# Mutating a minibinder against a thioredoxin domain protein

The starting design is a 66-residue minibinder, and its target is a thioredoxin domain-containing protein from Pseudomonadota.

Target: MASLHPPLCDFGWHAPDFDLPGTDGQRHTLASLRGPKGLVIVFICNHCPFVQAIAARLVRDARDLQAKGIGFAAISSNDVVSYPEDGFVEMGDFARHHGFPFPYLFDEDQSVARAYGAVCTPDFFGFNADLALQYRGRLDDTGRGQPKPDARRELFEAMVQVADTGRGPAEQIASIGCSLKWKV

Starting design: QKRKRYRIKSKKDREYLEDIAREYGAESYEIVPLNLEKNIYVIEFYDKDGEEIAAMRMQGEMEEVR

Every structure and outcome here is a computer prediction, with no binding measured.

The binder's fourth strand lies along the target's Ile176–Ser179 segment, with a backbone hydrogen bond from binder Ala55 to target Gly177. Its first helix reaches the target's Ser3 through Lys12, and target Phe50 and Ile176 through Tyr24. Binder Lys38 forms a salt bridge with target Asp10.

Each variant is built on the current lead and replaces it only if it ranks better. Mutated residues always belong to the binder.

## 1. Ala54→Tyr, Arg57→His

Both sit in strand 4. Ala54 touches target Phe50 and Ile176, while Arg57 meets target Val119, hydrogen-bonds to Leu8's backbone and lies near the like-charged Arg136.

Predicted affinity falls. The binder shifts, Tyr54 adds contacts with target Gly177 and Ser179, and His57 rests against Leu8 and Arg136. These contacts do not explain the decline.

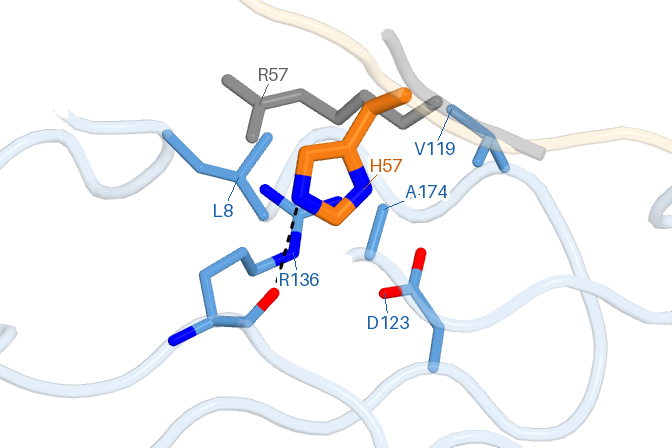
Arg57→His near target Leu8, Val119 and Arg136, with the old side chain gray, the new one orange and target residues blue. Each close-up shows one of several predicted models, with close polar atoms joined by dashes; the text counts only contacts that most of the models share.

## 2. Asp13→Tyr, Arg57→His

Asp13, in helix 1, only grazes target Ser3. Arg57 again lies by target Leu8, Val119 and Arg136.

Computed binding goes up, and this variant becomes the lead. Tyr13 covers target His5, Pro6 and Pro7, and binder Tyr16 joins it at Pro6. His57 contacts Leu8, Val119 and Arg136. Aromatic rings stack well on proline, and a mostly neutral histidine should ease repulsion from Arg136, though His57 also appeared in the weaker-ranked variant 1.

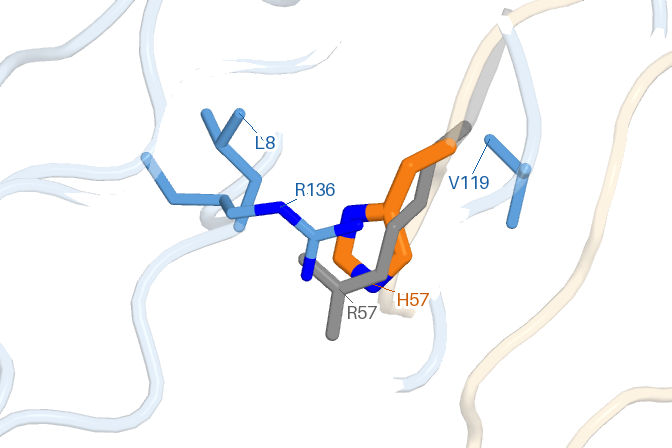
Arg57→His beside target Leu8, Val119 and Arg136.

## 3. Tyr41→Gln, Ile53→Lys, Gln59→Met

Tyr41, in strand 3, has no lasting hold on the target. In strand 4, Ile53 brushes target Phe50, and Gln59 skims target Pro6 through Cys9.

The variant ranks better, and all three mutations carry forward. Met59 lies along target Pro7 through Asp10 and makes a backbone hydrogen bond with Pro7, while the other two positions remain peripheral. A flexible, nonpolar chain plausibly suits this largely hydrophobic loop, although it is not tested alone.

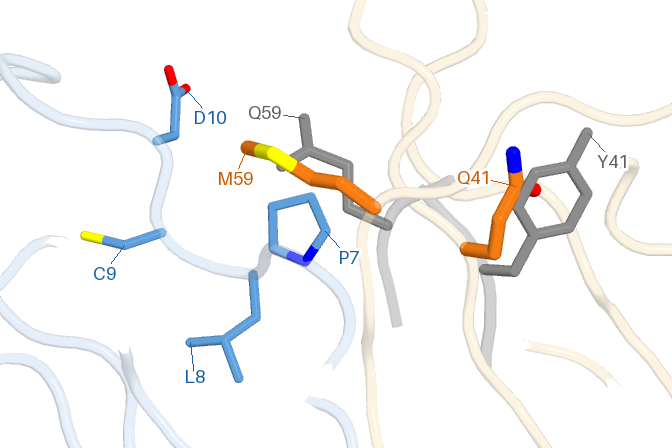
Gln59→Met and Tyr41→Gln, with target Pro7 through Asp10.

## 4. Ala55→Thr, Met59→Lys

Ala55 pairs with the backbone of target Gly177 and touches Ser179. Met59 lines the target's Pro7–Asp10 stretch.

The modelled interaction gets much weaker, and the binder cannot be placed reliably. Threonine may crowd the strand pairing, or lysine may bring charge into a nonpolar contact.

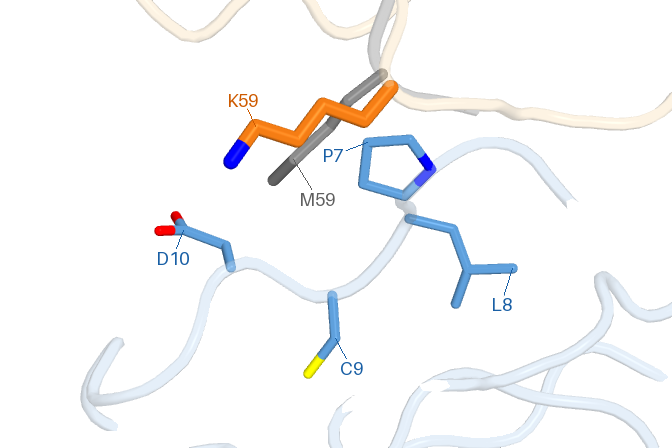
Met59→Lys overlaid on the earlier pose, beside target Pro7 through Asp10.

## 5. Tyr13→Gly, Tyr24→Met, Met56→Ser

Tyr13 covers target His5 through Pro7, Tyr24 meets target Phe50 and Ile176, and strand 4's Met56 touches target Ala174 and Ile176.

Predicted affinity falls sharply, leaving the binding geometry uncertain. Glycine and serine both remove hydrophobic surface, and glycine may also loosen the helix, but the three effects cannot be separated.

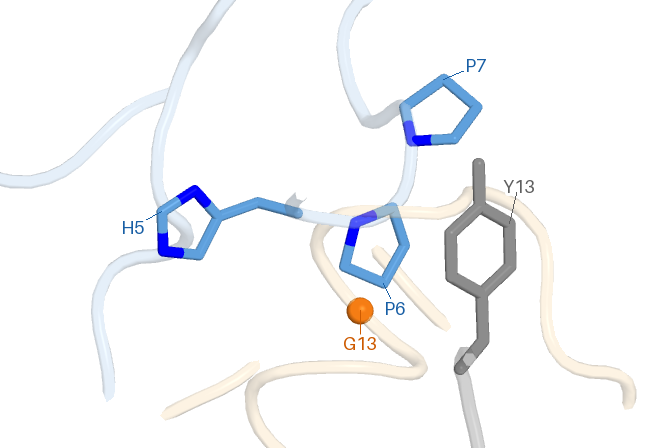
Tyr13→Gly overlaid on the earlier pose, beside target His5, Pro6 and Pro7.

## 6. Tyr16→Phe, Met59→Arg

Tyr16, in helix 1, leans on target His5 and Pro6. Met59 follows target Pro7 through Asp10.

This variant ranks far worse and has no trustworthy placement. Phenylalanine removes only a hydroxyl, so suspicion falls on the positive charge at 59, echoing variant 4.

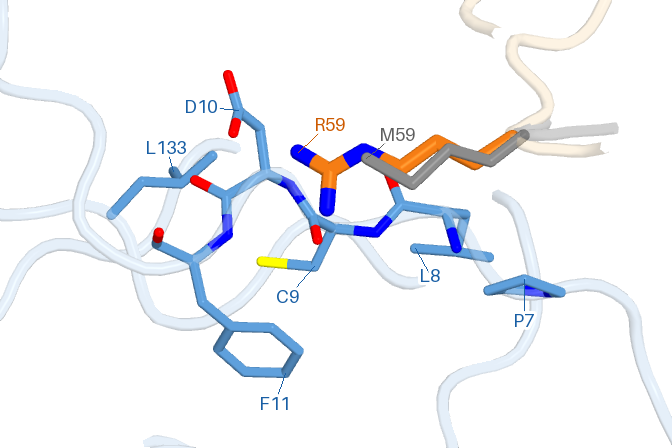
Met59→Arg overlaid on the earlier pose, near target Pro7 through Phe11 and Leu133.

## 7. Asp19→Gln, Leu34→Ser, Met56→Arg

Asp19, in helix 1, makes no consistent target contact. Leu34, in strand 2, touches target Gly117, and Met56 sits against target Ala174 and Ile176.

Computed binding drops steeply, with no dependable arrangement of the complex. Replacing two hydrophobic contact residues with polar ones is a likely cause.

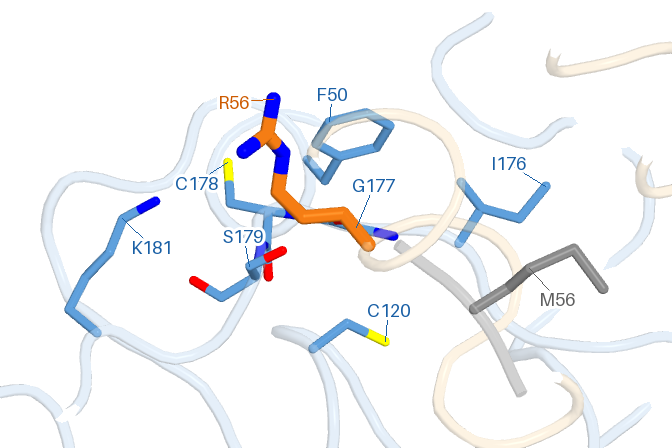
Met56→Arg overlaid on the earlier pose, near target Phe50, Cys120 and Ile176 through Ser179.

## 8. Tyr13→Leu, Met58→Pro

Tyr13 spans target His5 through Pro7, and Met58, in strand 4, touches target Pro6.

The modelled interaction weakens. The binder shifts, neither new residue holds the target, and binder Tyr16 and Lys38 lose contacts as others form elsewhere. Leucine lacks the flat ring, and proline, having no backbone NH, may distort the strand.

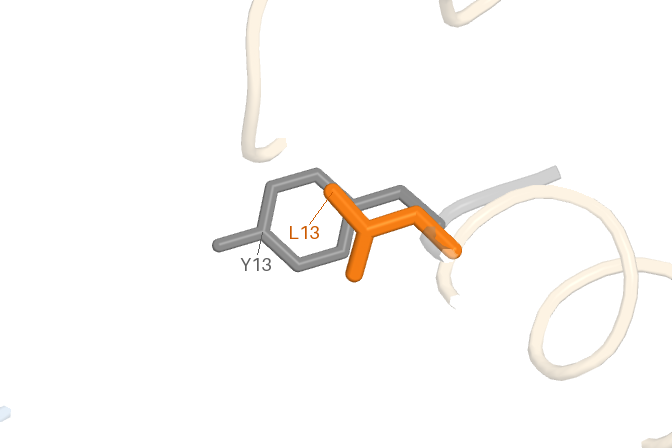
Tyr13→Leu with the old binder overlaid on the new pose, and no target residue close enough to draw.

## 9. Tyr24→Leu, Ala54→Tyr

Tyr24 contacts target Phe50 and Ile176. In the current lead, Ala54 only brushes those residues and Gly177.

Predicted affinity rises, and both mutations join the lead. Leu24 keeps the same partners, while Tyr54 settles against target Phe50 and Gly177 and hydrogen-bonds through its backbone to Ser179. Binder Lys53 also pairs with Ser179's backbone. Tyr54 was part of a decline in variant 1, so the smaller Leu24 may make room for it, though other residues differ too.

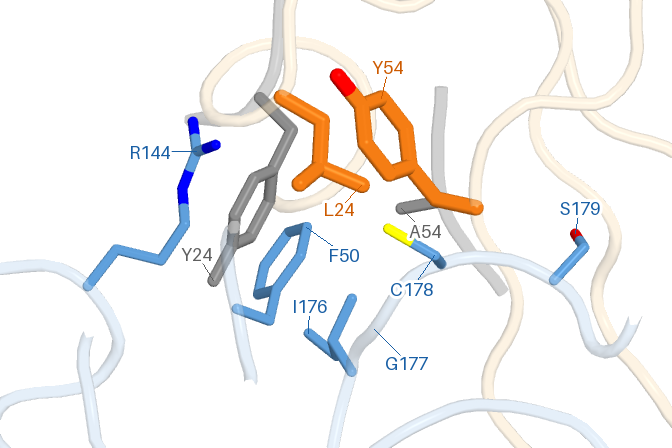
Ala54→Tyr and Tyr24→Leu near target Phe50, Arg144 and Ile176 through Ser179.

## 10. Ile40→Tyr, Met58→Ile

Ile40, in strand 3, grazes target Asp10, and Met58 rests on target Pro6.

The variant ranks far worse. Tyr40 gains a hydrogen bond to target Arg136 and Ile58 keeps Pro6, but binder Leu24 loses target Phe50. That distant loss suggests altered seating, though the contacts hardly explain so large a drop.

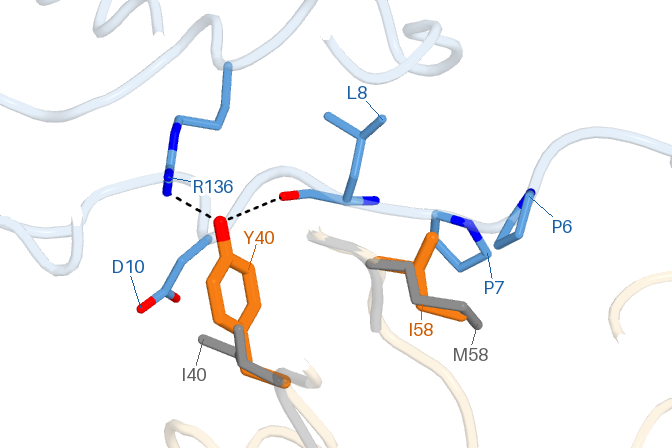
Met58→Ile and Ile40→Tyr near target Pro6, Pro7, Leu8, Asp10 and Arg136.

## 11. Glu52→Asp, Ala55→Trp

Glu52, in the loop before strand 4, hydrogen-bonds to target Ser179. Ala55 touches target Val119 and Ser179 while pairing with Gly177.

Computed binding goes down. Trp55 keeps the Gly177 bond and reaches target Trp182, but Asp52 loses its bond to Ser179, as does binder Lys53. Binder Leu24 also leaves target Phe50. Aspartate may be too short, and tryptophan may pry the strands apart.

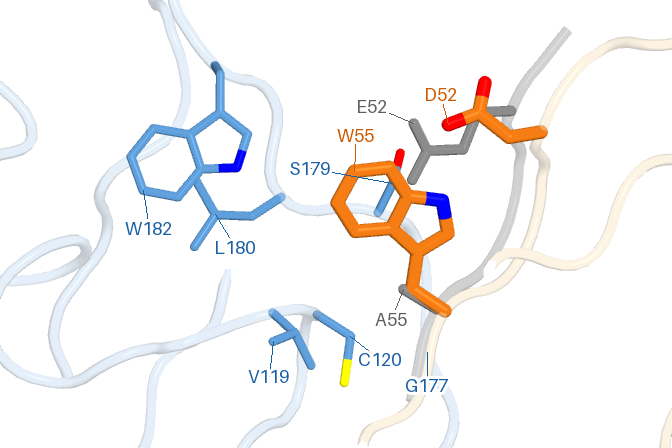
Ala55→Trp and Glu52→Asp near target Val119, Gly177, Ser179 and Trp182.

## 12. Leu34→Ser, Ala55→Ile

Leu34 meets target Gly117, and Ala55 sits by target Val119, Gly177 and Ser179.

The modelled interaction becomes far weaker. Ser34 loses touch with the target. Ile55 adds target Cys120, yet binder Glu52 and Lys53 lose their hydrogen bonds to Ser179. Extra bulk at 55 again seems to disturb the neighbouring pairing.

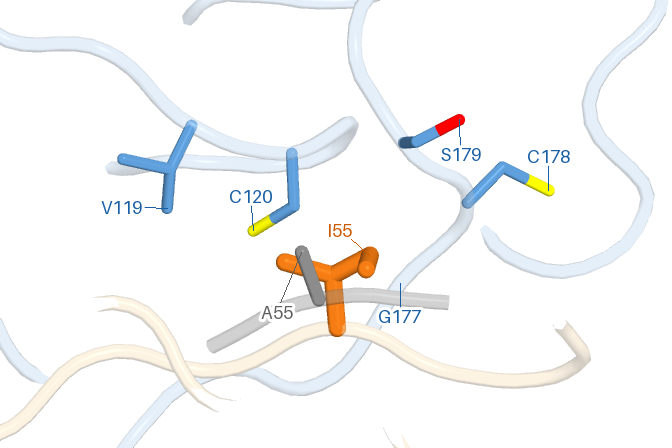
Ala55→Ile among target Val119, Cys120 and Gly177 through Ser179.

## 13. Lys53→Ile, Met59→Pro

These residues make backbone hydrogen bonds toward opposite ends of strand 4, Lys53 with target Ser179 and Met59 with target Pro7.

Predicted affinity falls a long way. The binder adopts a different pose, with Ile53 disengaged and Pro59 against target Pro21, Phe88 and Phe106. Isoleucine occupied 53 in earlier leads, so proline, which cannot donate a backbone hydrogen bond, is the likelier cause.

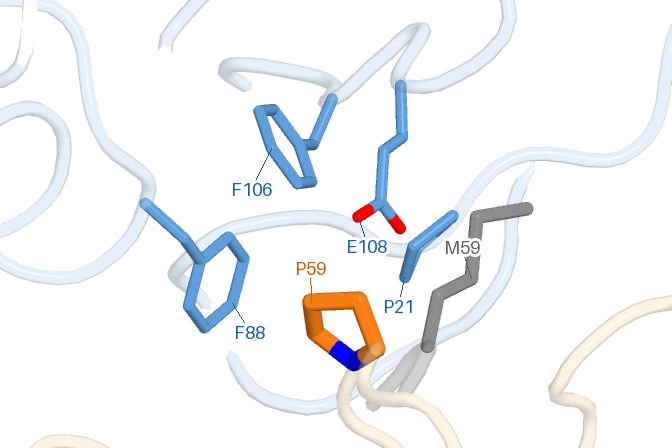
Met59→Pro with the old binder overlaid on the new pose, near target Pro21, Phe88 and Phe106.

## 14. Tyr13→Ser, Val42→Phe

Tyr13 lies across target His5 through Pro7, and Val42, in strand 3, touches target Val119.

The pair ranks much worse. Ser13 retains only Pro6, and Phe42 finds no partner beyond Val119. Binder Leu24 loses target Phe50, and binder Leu34 moves from Gly117 to Val119. Losing the ring at 13 probably matters, as in variants 5 and 8.

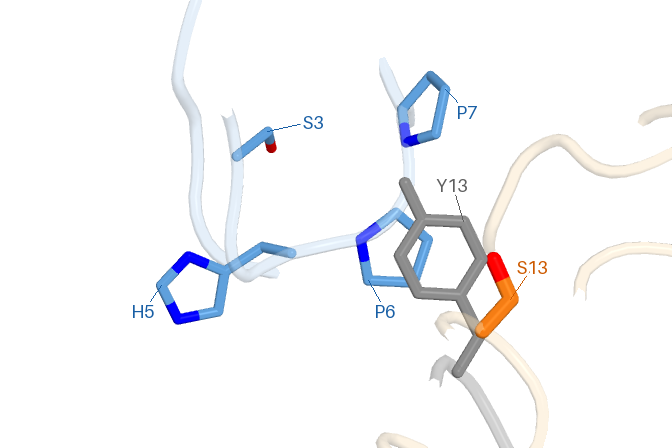
Tyr13→Ser beside target Ser3, His5, Pro6 and Pro7.

## 15. Lys12→Asn, Tyr54→Leu

Lys12 hydrogen-bonds to the backbone of target Ser3. Tyr54 engages target Phe50, Gly177 and Ser179.

Computed binding declines sharply. The binder shifts, Asn12 comes free, Leu54 touches only target Ile176, and binder Glu52 loses its bond to Ser179. Asparagine may lack the reach, and leucine may fit Phe50 less well than a ring does.

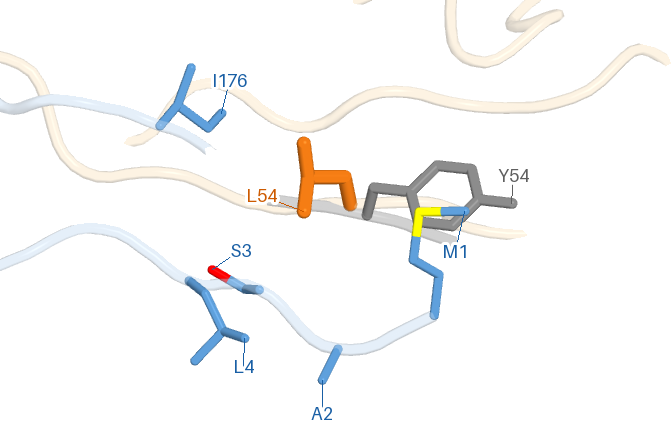
Tyr54→Leu with the old binder overlaid on the new pose, showing target Met1 through Leu4 and Ile176.

## 16. Lys48→Glu, Glu52→Leu, Ala55→Leu

Loop residue Lys48 has no regular target partner. Glu52 bonds to target Ser179, and Ala55 meets target Val119, Gly177 and Ser179.

The modelled interaction weakens greatly. Leu55 keeps alanine's partners, but neither Glu48 nor Leu52 engages the target. Binder Ile20, Leu24 and Leu34 lose target Ile176, Phe50 and Gly117, respectively. Leucine's side chain cannot hydrogen-bond at 52, and bulk at 55 may push neighbouring surfaces apart.

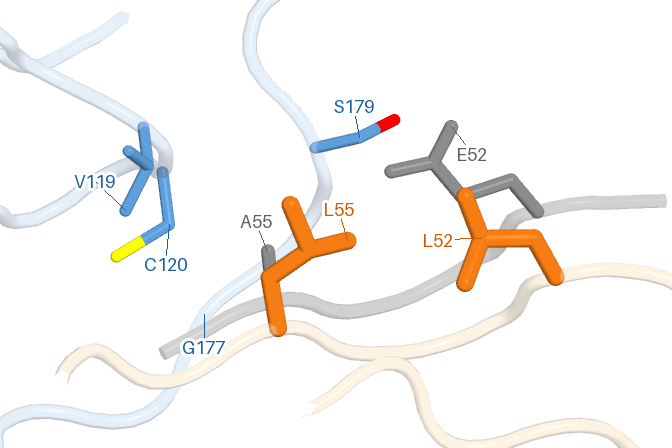
Ala55→Leu and Glu52→Leu near target Val119, Cys120, Gly177 and Ser179.

## The best design and what the target wants

Variant 9 is the best design, ranking far above the start with a confidently predicted interface. It carries Asp13→Tyr, Tyr24→Leu, Tyr41→Gln, Ile53→Lys, Ala54→Tyr, Arg57→His and Gln59→Met.

Final design: QKRKRYRIKSKKYREYLEDIARELGAESYEIVPLNLEKNIQVIEFYDKDGEEKYAMHMMGEMEEVR

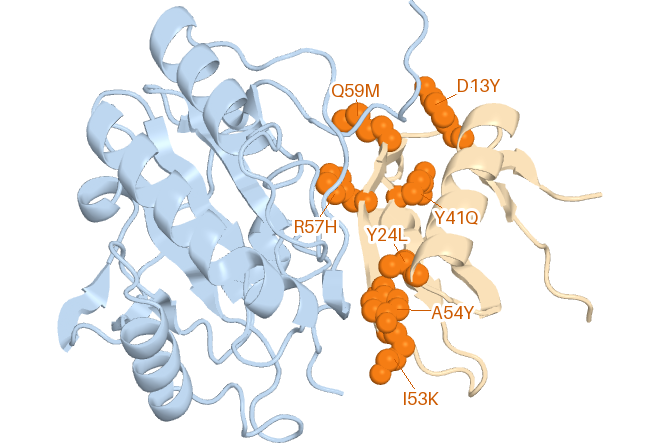
The final complex, with the target pale blue, the binder pale orange and side chains changed from the start as orange spheres.

Because mutations came in groups, individual preferences remain inferences. The predictions favor a binder strand whose backbone bonds to target Ser179, Gly177 and Pro7. Along it, they favor small alanine at 55, mostly neutral histidine at 57 beside target Arg136, and nonpolar methionine at 59. Just before it, glutamate at 52 has the reach to bond with Ser179.

Around this strand, they favor aromatic rings at binder 13 and 16 over the target's His5–Pro7 segment, and Leu24 together with Tyr54 against target Phe50. Hydrophobic side chains at binder 20 and 56 cover target Ile176, and Leu34 covers Gly117.

The predictions argue against enlarging 55, putting positive charge at 59 or proline in strand 4, making 34 or 56 polar, and removing the ring at 13. A new local contact is a poor trade when it costs the Ser179 hydrogen bonds or the hold on Phe50.